The target is a nuclear transport factor 2 family protein from a Chloroflexota bacterium.

Target sequence: MPIDEQELIDLQNDWMDAWQRQDRARLEVILAPEFTLTSARTDQLVDRAEWLRLLDAVKAESFAYSEFRIDVFGDAAVVRSRLTQVATVGDQRWDATFALTDVWIRRHGRWQVVARHSSNPPSQAFTD

Starting nanobody, numbered sequentially along the chain: EVQLVESGGGLVQAGGSLRLSCVASGITVRNSLLAWYRQPPGNERDWVATIGGFLIFYADSVKGRFTVSRDNAKNTLYLQMNSLEPEDTATYYCWDAFNDIWGQGTLVTVSS

Co-folded model of the target and the binder:
């Protein structure tokens, strides 16, 4: 379904744009109340409130998505992508690429993300 | 009131290991974005490692040798340092990014 796929691509970008702007109100619309994140980097489950708190300290400078693959199953979708992100915490800067799987659910005619899994590509680098 | 207290520093021979601890109060390490920094004698403070939420990053100079971790039950941040080199000699600090609070530091001296 090209319309649903384009909407999901737009939402993936809007999520990161809202992070970059620190637009908490928009992020709370995009993130489902049940949102959770797991990462290959840690064994900690991150919930919606914890994710929102991290953006208070993490300043996103830029991002770019690539390699989208979107599978829609009625009111559920699986979005796979790569995200390259430049961000800072304090005086430390990183430039990192993540391999992502995002699960979206449509409720009341609107998509919200309910889960993200973030893993490292084989040759990810972190630089100052 | 947020406090961070480092410990575990000392004198160690090159090739040896040390584990540093940073005990937190006034915050929960589970919910924090924390980092280790180090300041070599006569030099600027250098970033070592960051941990928090889904983030864990290491400086290139320590990658593969140092491991940052948390013990949420003890409210403690750790830095496991293996294969120590004389260049690792520094005062090591933990830092809480949300509150911009530093510990007092713990000295690590690596001898040849």
């Amino acid at each position: 379904m090209p319309i649903d796929e384009q909407e999901l691509i737009d939402l993936q970008n809007d999520w990161m744009d809202a992070w970059q702007r620190q637009d908490r109100a928009r992020l709370e619309v995009i993130l489902a109340p049940e949102f959770t994140l797991t990462s290959a980097r840690t064994d900690q489950l991150v919930d919606r409130a914890e994710w929102l708190r991290l953006l208070d300290a993490v300043k996103a400078e830029s991002f770019a998505y690539s390699e989208f693959r979107i599978d829609v199953f009625g009111d559920a979708a699986v979005v796979r992508s790569r995200l390259t992100q430049v961000a800072t915490v304090g005086d430390q800067r990183w430039d990192a690429t993540f391999a992502l799987t995002d699960v979206w659910i449509r409720r009341h005619g609107r998509w919200q993300v309910v889960a993200r899994h973030s893993s490292n590509p084989p040759s990810q680098a972190f630089t100052d | 009131e947020v406090q961070l207290v480092e410990s575990g520093g000392g004198l160690v021979q090159a090739g040896g290991s040390l584990r540093l601890s940073c005990v937190a109060s006034g915050i929960t390490v589970r919910n924090s974005l924390l980092a280790w920094y180090r300041q070599p004698p006569g030099n600027e403070r250098d970033w070592v490692a960051t941990i928090g939420g889904f983030l864990i990053f290491y400086a290139d100079s320590v990658k593969g040798r140092f491991t940052v971790s948390r013990d949420n039950a003890k409210n403690t941040l750790y830095l496991q340092m293996n294969s120590l080199e004389p260049e690792d000699t520094a005062t090591y600090y933990c830092w809480d990014a949300f509150n911009d609070i530093w510990g007092q530091g713990t000295l690590v001296t690596v001898s040849s």

All structures and effects described here are a model's predictions, unverified by experiment.

The first step, I56L+F98Y, is predicted to strengthen binding. In the binder's CDR2, L56 keeps isoleucine's contact with target R41 but lets go of T42. In CDR3, Y98 rests against the target helix at R53, L54 and A57, just as phenylalanine did. Binder R30 loses its salt bridge to target E50 and its hydrogen bond to the L45 backbone. These contacts don't explain the gain, and neither change can claim it alone. Both carry forward into the parent, the best design so far.

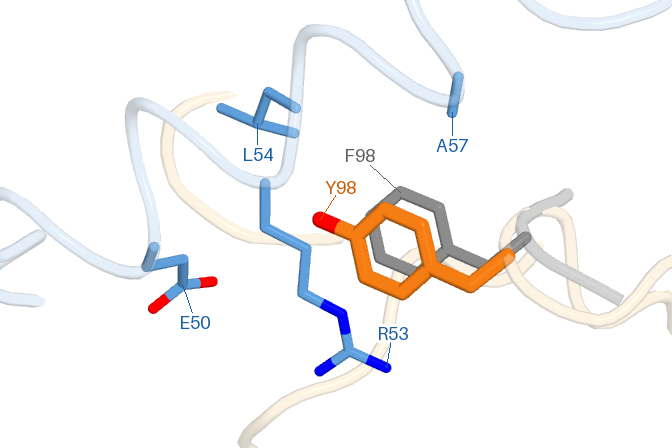
F98Y near target R53, L54 and A57, with the old side chain gray, the new one orange and target residues blue. The close-ups each come from a single predicted structure, whose polar contacts are dashed; the text counts only contacts that most of the models share.

With F54Q, predicted affinity rises. The CDR2 phenylalanine lay against target W19, L37 and L54. Glutamine keeps only L37, and its backbone hydrogen bond moves from target R41 to S39. Binder R30 also regains its bonds to L45 and E50, so a slimmer, more flexible side chain may let the loops settle better. Q54 joins the parent.

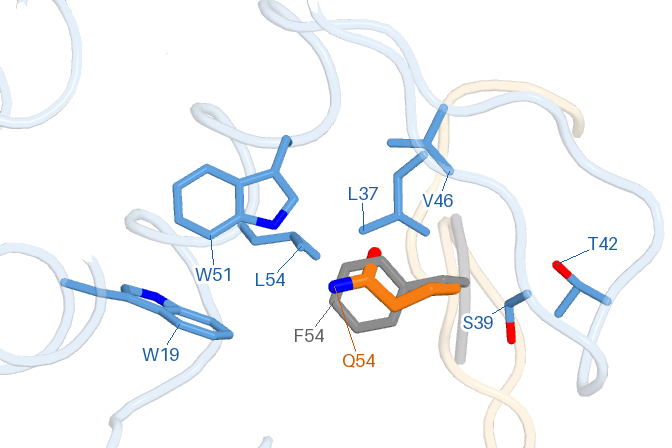
F54Q among target W19, L37, S39 and L54.

L56E+F57I is expected to reduce affinity sharply, and the model finds no reliable pose. In the parent, binder L56 leans on target R41, and F57 on R41, Q92 and W94. Glutamate might seem a natural partner for arginine, but any benefit could be outweighed by losing the leucine's packing or the neighboring ring.

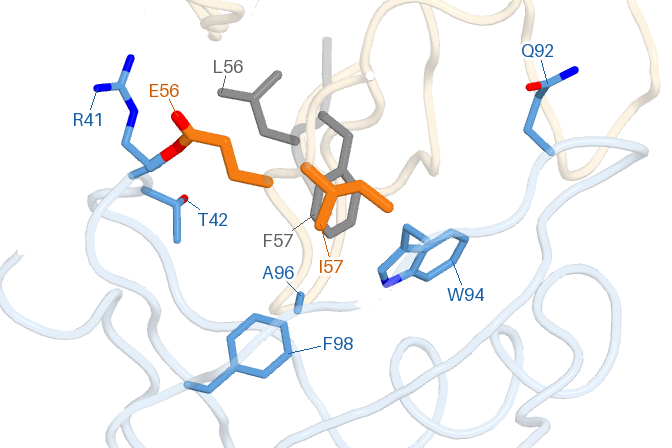
L56E+F57I near target R41, Q92 and W94.

For A97W+Y98W, predicted affinity is far lower, with no dependable binding position. Binder A97 only grazes target A57 and V89, while Y98 lies along R53, D56 and A57. Adjacent tryptophans may be too bulky for CDR3 to fit against this helix.

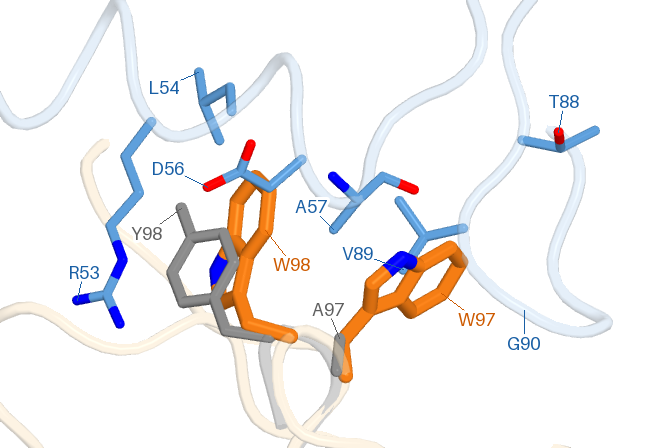
A97W+Y98W overlaid on the parent's pose, near target R53, A57 and V89.

L55F+L56M is predicted to weaken binding. Binder F55 keeps leucine's contact with target W94 and reaches L54 too, but M56 finds no lasting partner where L56 had R41. Losing that support may cost more than the new ring adds.

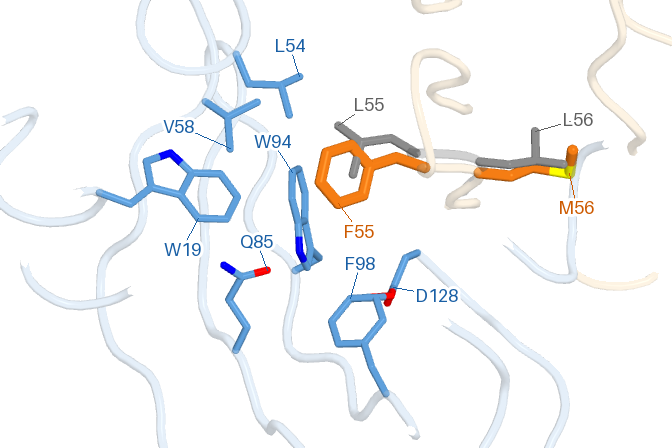
L55F+L56M near target L54 and W94.

Predicted affinity falls with G53F. This CDR2 position keeps its backbone hydrogen bonds to target T42 and Q44, and the added ring nestles among W19, L37, V46, W51 and L54. Binder N31 picks up target E50, and binder Q54 touches S118, but R30 loses its packing on Q44 and its bonds to L45 and E50. In this parent, filling the hydrophobic patch seems to come at the expense of CDR1's hold.

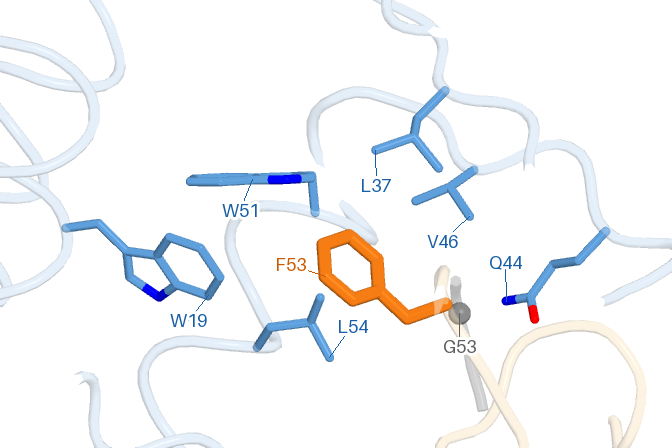
G53F among target W19, L37, V46, W51 and L54.

T50Y+Q54S is predicted to weaken binding greatly, leaving the pose uncertain. Binder T50 hydrogen-bonds to target Q92, and the much longer tyrosine is unlikely to reproduce that geometry. Serine may also be too short to reach target L37 as Q54 does.

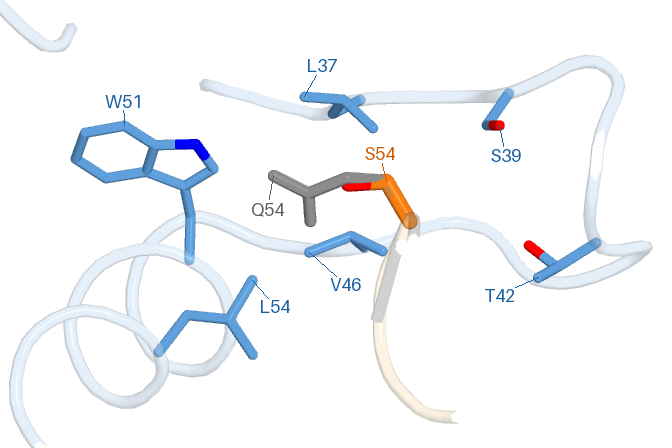
Q54S near target L37 and S39.

With T50V alone, predicted affinity drops steeply, and the binder has no well-defined placement. Valine is nearly threonine's shape but has a methyl in place of the hydroxyl. That points to the hydrogen bond with target Q92 as an important anchor.

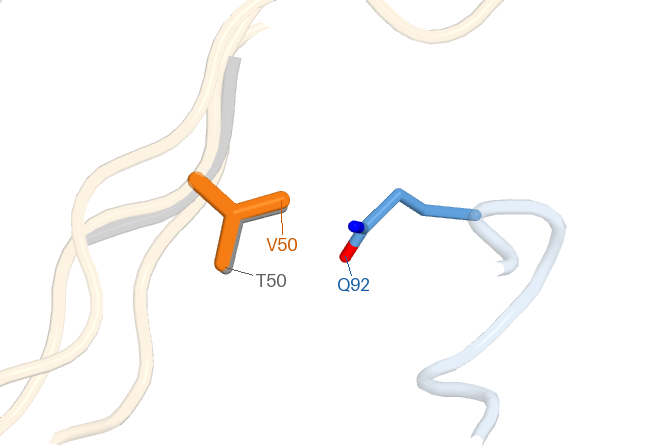
T50V overlaid on the parent's pose, beside target Q92.

R30N+T50S is expected to reduce affinity severely, and no convincing complex emerges. In the parent, R30 of CDR1 packs on target Q44, hydrogen-bonds to Q44 and L45, and pairs with E50. Asparagine has neither its reach nor its charge. Serine retains a hydroxyl for target Q92, though it may hold it less firmly in place. Either change could be responsible.

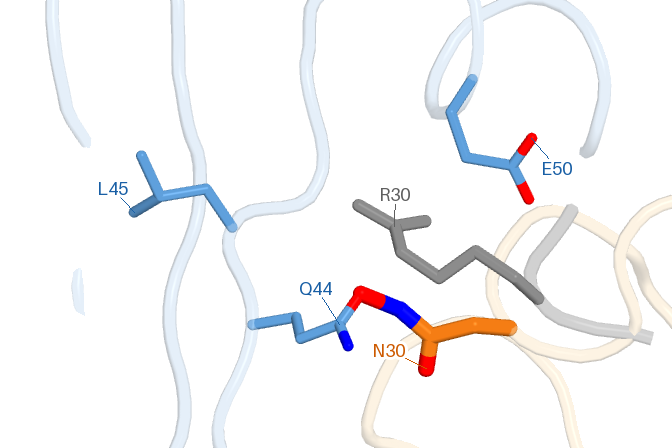
R30N near target Q44, L45 and E50.

Predicted affinity is much lower for W95L, which the model cannot place with confidence. The CDR3 tryptophan covers target V89 and G90. Leucine is hydrophobic too, so the loss suggests a need for a broad, flat ring, whether to cover that surface or to support CDR3.

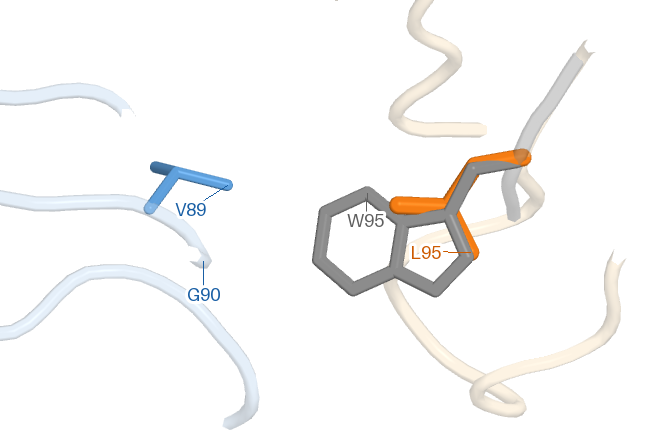
W95L overlaid on the parent's pose, beside target V89 and G90.

G53W+Q54W is predicted to weaken binding substantially. Binder W53 packs on target V46 and L54, while W54 spreads beyond L37 to W19, W51 and L54. However, position 53 loses its backbone bond to target Q44, binder R30 loses its salt bridge, and Y98 slips off target A57. The large rings probably gain their hydrophobic contacts by displacing the rest of the interface.

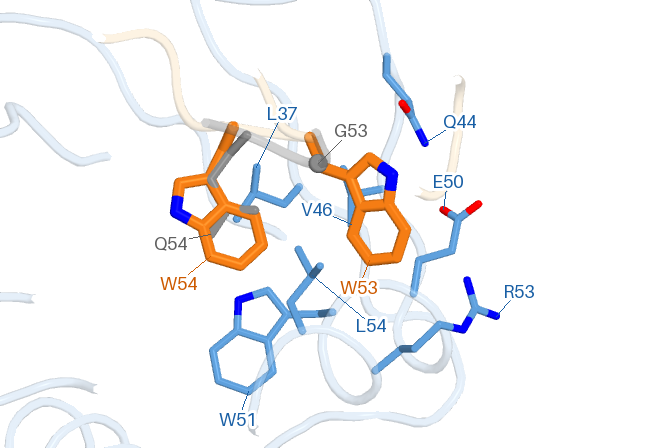
G53W+Q54W among target L37, V46, W51 and L54.

With G52D+G53E, predicted affinity plunges and the pose is unresolved. Binder G52 just brushes target Q44, and the G53 backbone bonds to T42 and Q44. The changes put negative charges near a hydrophobic patch and the acidic target E50, likely a poor match. They may also restrict a loop shape that glycine allows.

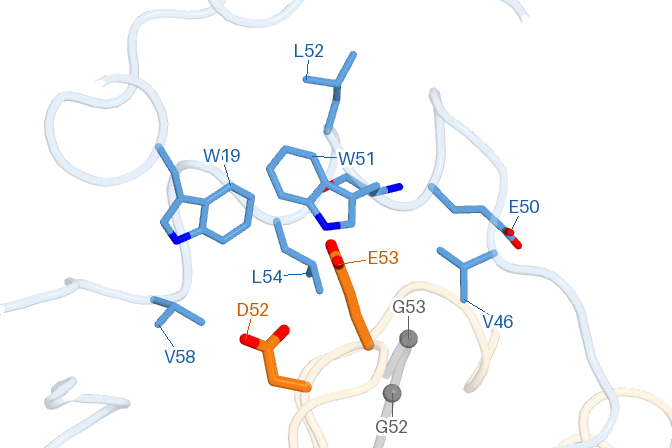
G52D+G53E near target V46, E50, W51 and L54.

L33R+G53T is expected to cut affinity heavily, with no trustworthy pose. Binder L33, in CDR1, makes a nonpolar contact with target V89, which a charged arginine would suit poorly. Threonine branches close to the backbone and might disturb the bonds from position 53 to target T42 and Q44.

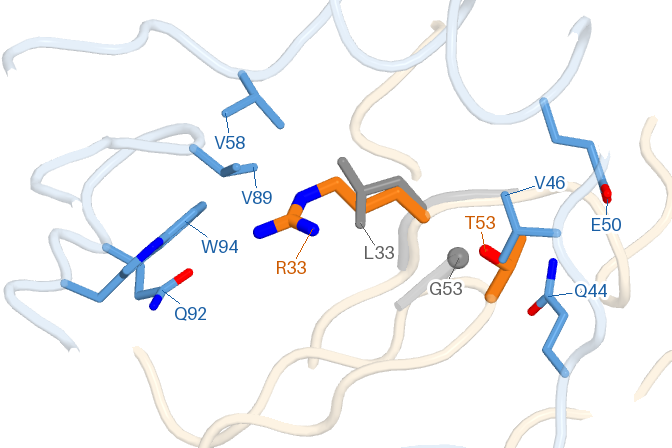
L33R+G53T overlaid on the parent's pose, near target Q44, V46 and V89.

Predicted affinity falls a long way with A97I+Y98S, and the binder's position becomes doubtful. Serine removes the ring that lies on target R53, D56 and A57. Isoleucine adds bulk where alanine skims A57 and V89, evidently without making up for it, and it may cause crowding of its own.

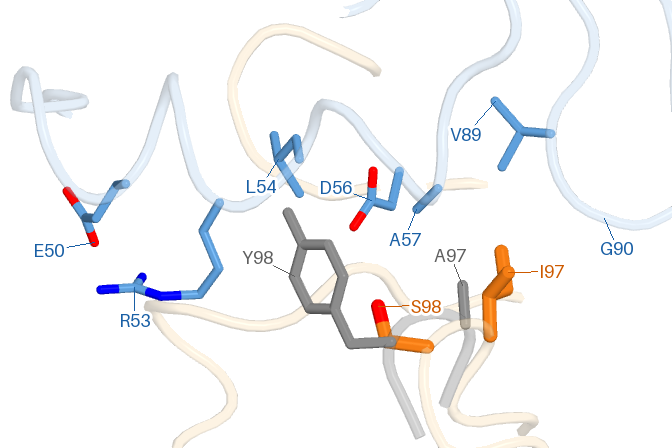
A97I+Y98S near target R53, D56, A57 and V89.

G53F+Y98F is expected to enhance affinity. Binder F53 keeps the backbone bonds to target T42 and Q44 and packs on V46, E50 and L54. Binder F98 adds target L54 to tyrosine's contacts with R53, D56 and A57, while R30 gives up its bond to L45. G53F alone lowered predicted affinity in this same parent, so removing the hydroxyl at 98 makes the difference when F53 is present. Perhaps the nonpolar rings share target L54 more comfortably. Y98F is not tested alone, and both changes enter the parent.

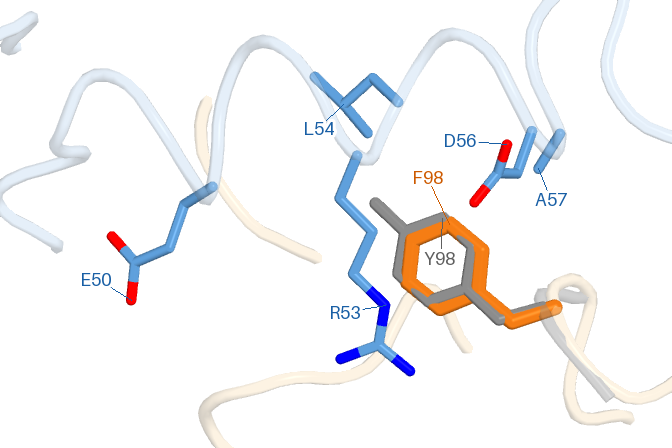
Y98F against target R53, L54, D56 and A57.

For L33S+F53I, predicted affinity is far lower, and no clear pose is found. Serine removes the binder's hydrophobic contact with target V89 at position 33. Isoleucine is shorter than phenylalanine and branches near the backbone, so it may fit less well over target V46, E50 and L54.

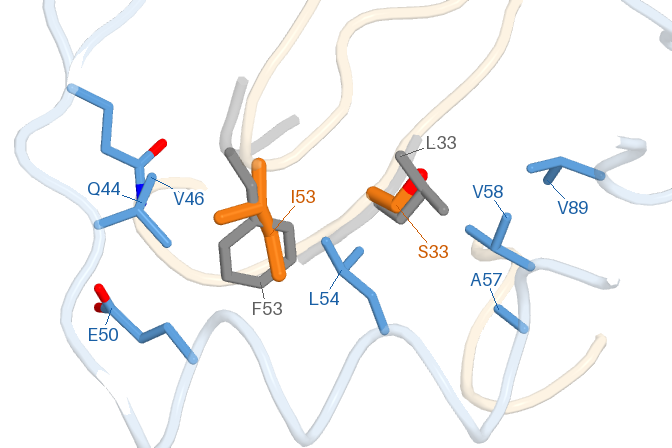
L33S+F53I overlaid on the parent's pose, near target V46, L54 and V89.

Q54V+F57N is predicted to weaken binding. Binder V54 touches target S39, F98 and S118, but lacks glutamine's L37 contact and backbone bond to S39. Binder N57 only skims target Q92, W94 and F126, where phenylalanine sat firmly on Q92 and W94. The binder's F53 also loses its bond to Q44, and its F98 leaves D56, suggesting a wider loosening.

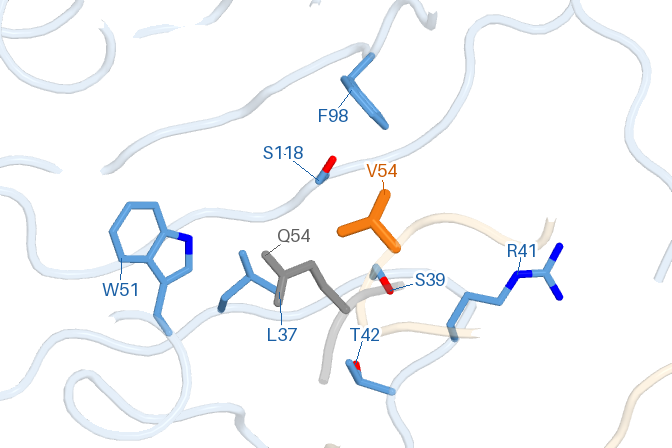
Q54V near target L37, S39, F98 and S118.

The best design overall comes from the G53F+Y98F step. It differs from the start by G53F+F54Q+I56L, with position 98 back at phenylalanine. Its predicted affinity is much higher than the starting nanobody's, and the model is moderately confident of its interface.

Final sequence: EVQLVESGGGLVQAGGSLRLSCVASGITVRNSLLAWYRQPPGNERDWVATIGFQLLFYADSVKGRFTVSRDNAKNTLYLQMNSLEPEDTATYYCWDAFNDIWGQGTLVTVSS

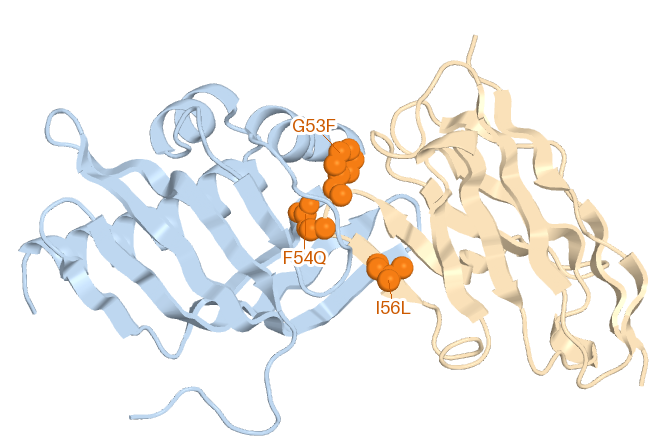
The final complex, with the target pale blue, the binder pale orange and side chains that differ from the start as orange spheres.

Against this target, the predictions favor a CDR2 that combines hydrogen bonds with well-sized packing groups. The clearest single-change evidence supports threonine at binder position 50 for target Q92, glutamine over phenylalanine at 54 beside target L37 and S39, and tryptophan at 95 over target V89 and G90. Phenylalanine at 53 is favored with phenylalanine at 98, both meeting the target helix around L54.

Less certainly, since they only change in pairs, the predictions favor keeping the binder's R30 near target Q44, L33 on V89, L56 on R41, and L55 and F57 on W94, along with small residues at 52 and 97. They disfavor adjacent tryptophans in either CDR2 or CDR3, acidic residues at 52 and 53, and small polar replacements for hydrophobic contacts. Added bulk tends to lower predicted affinity when the binder loses existing contacts to accommodate it.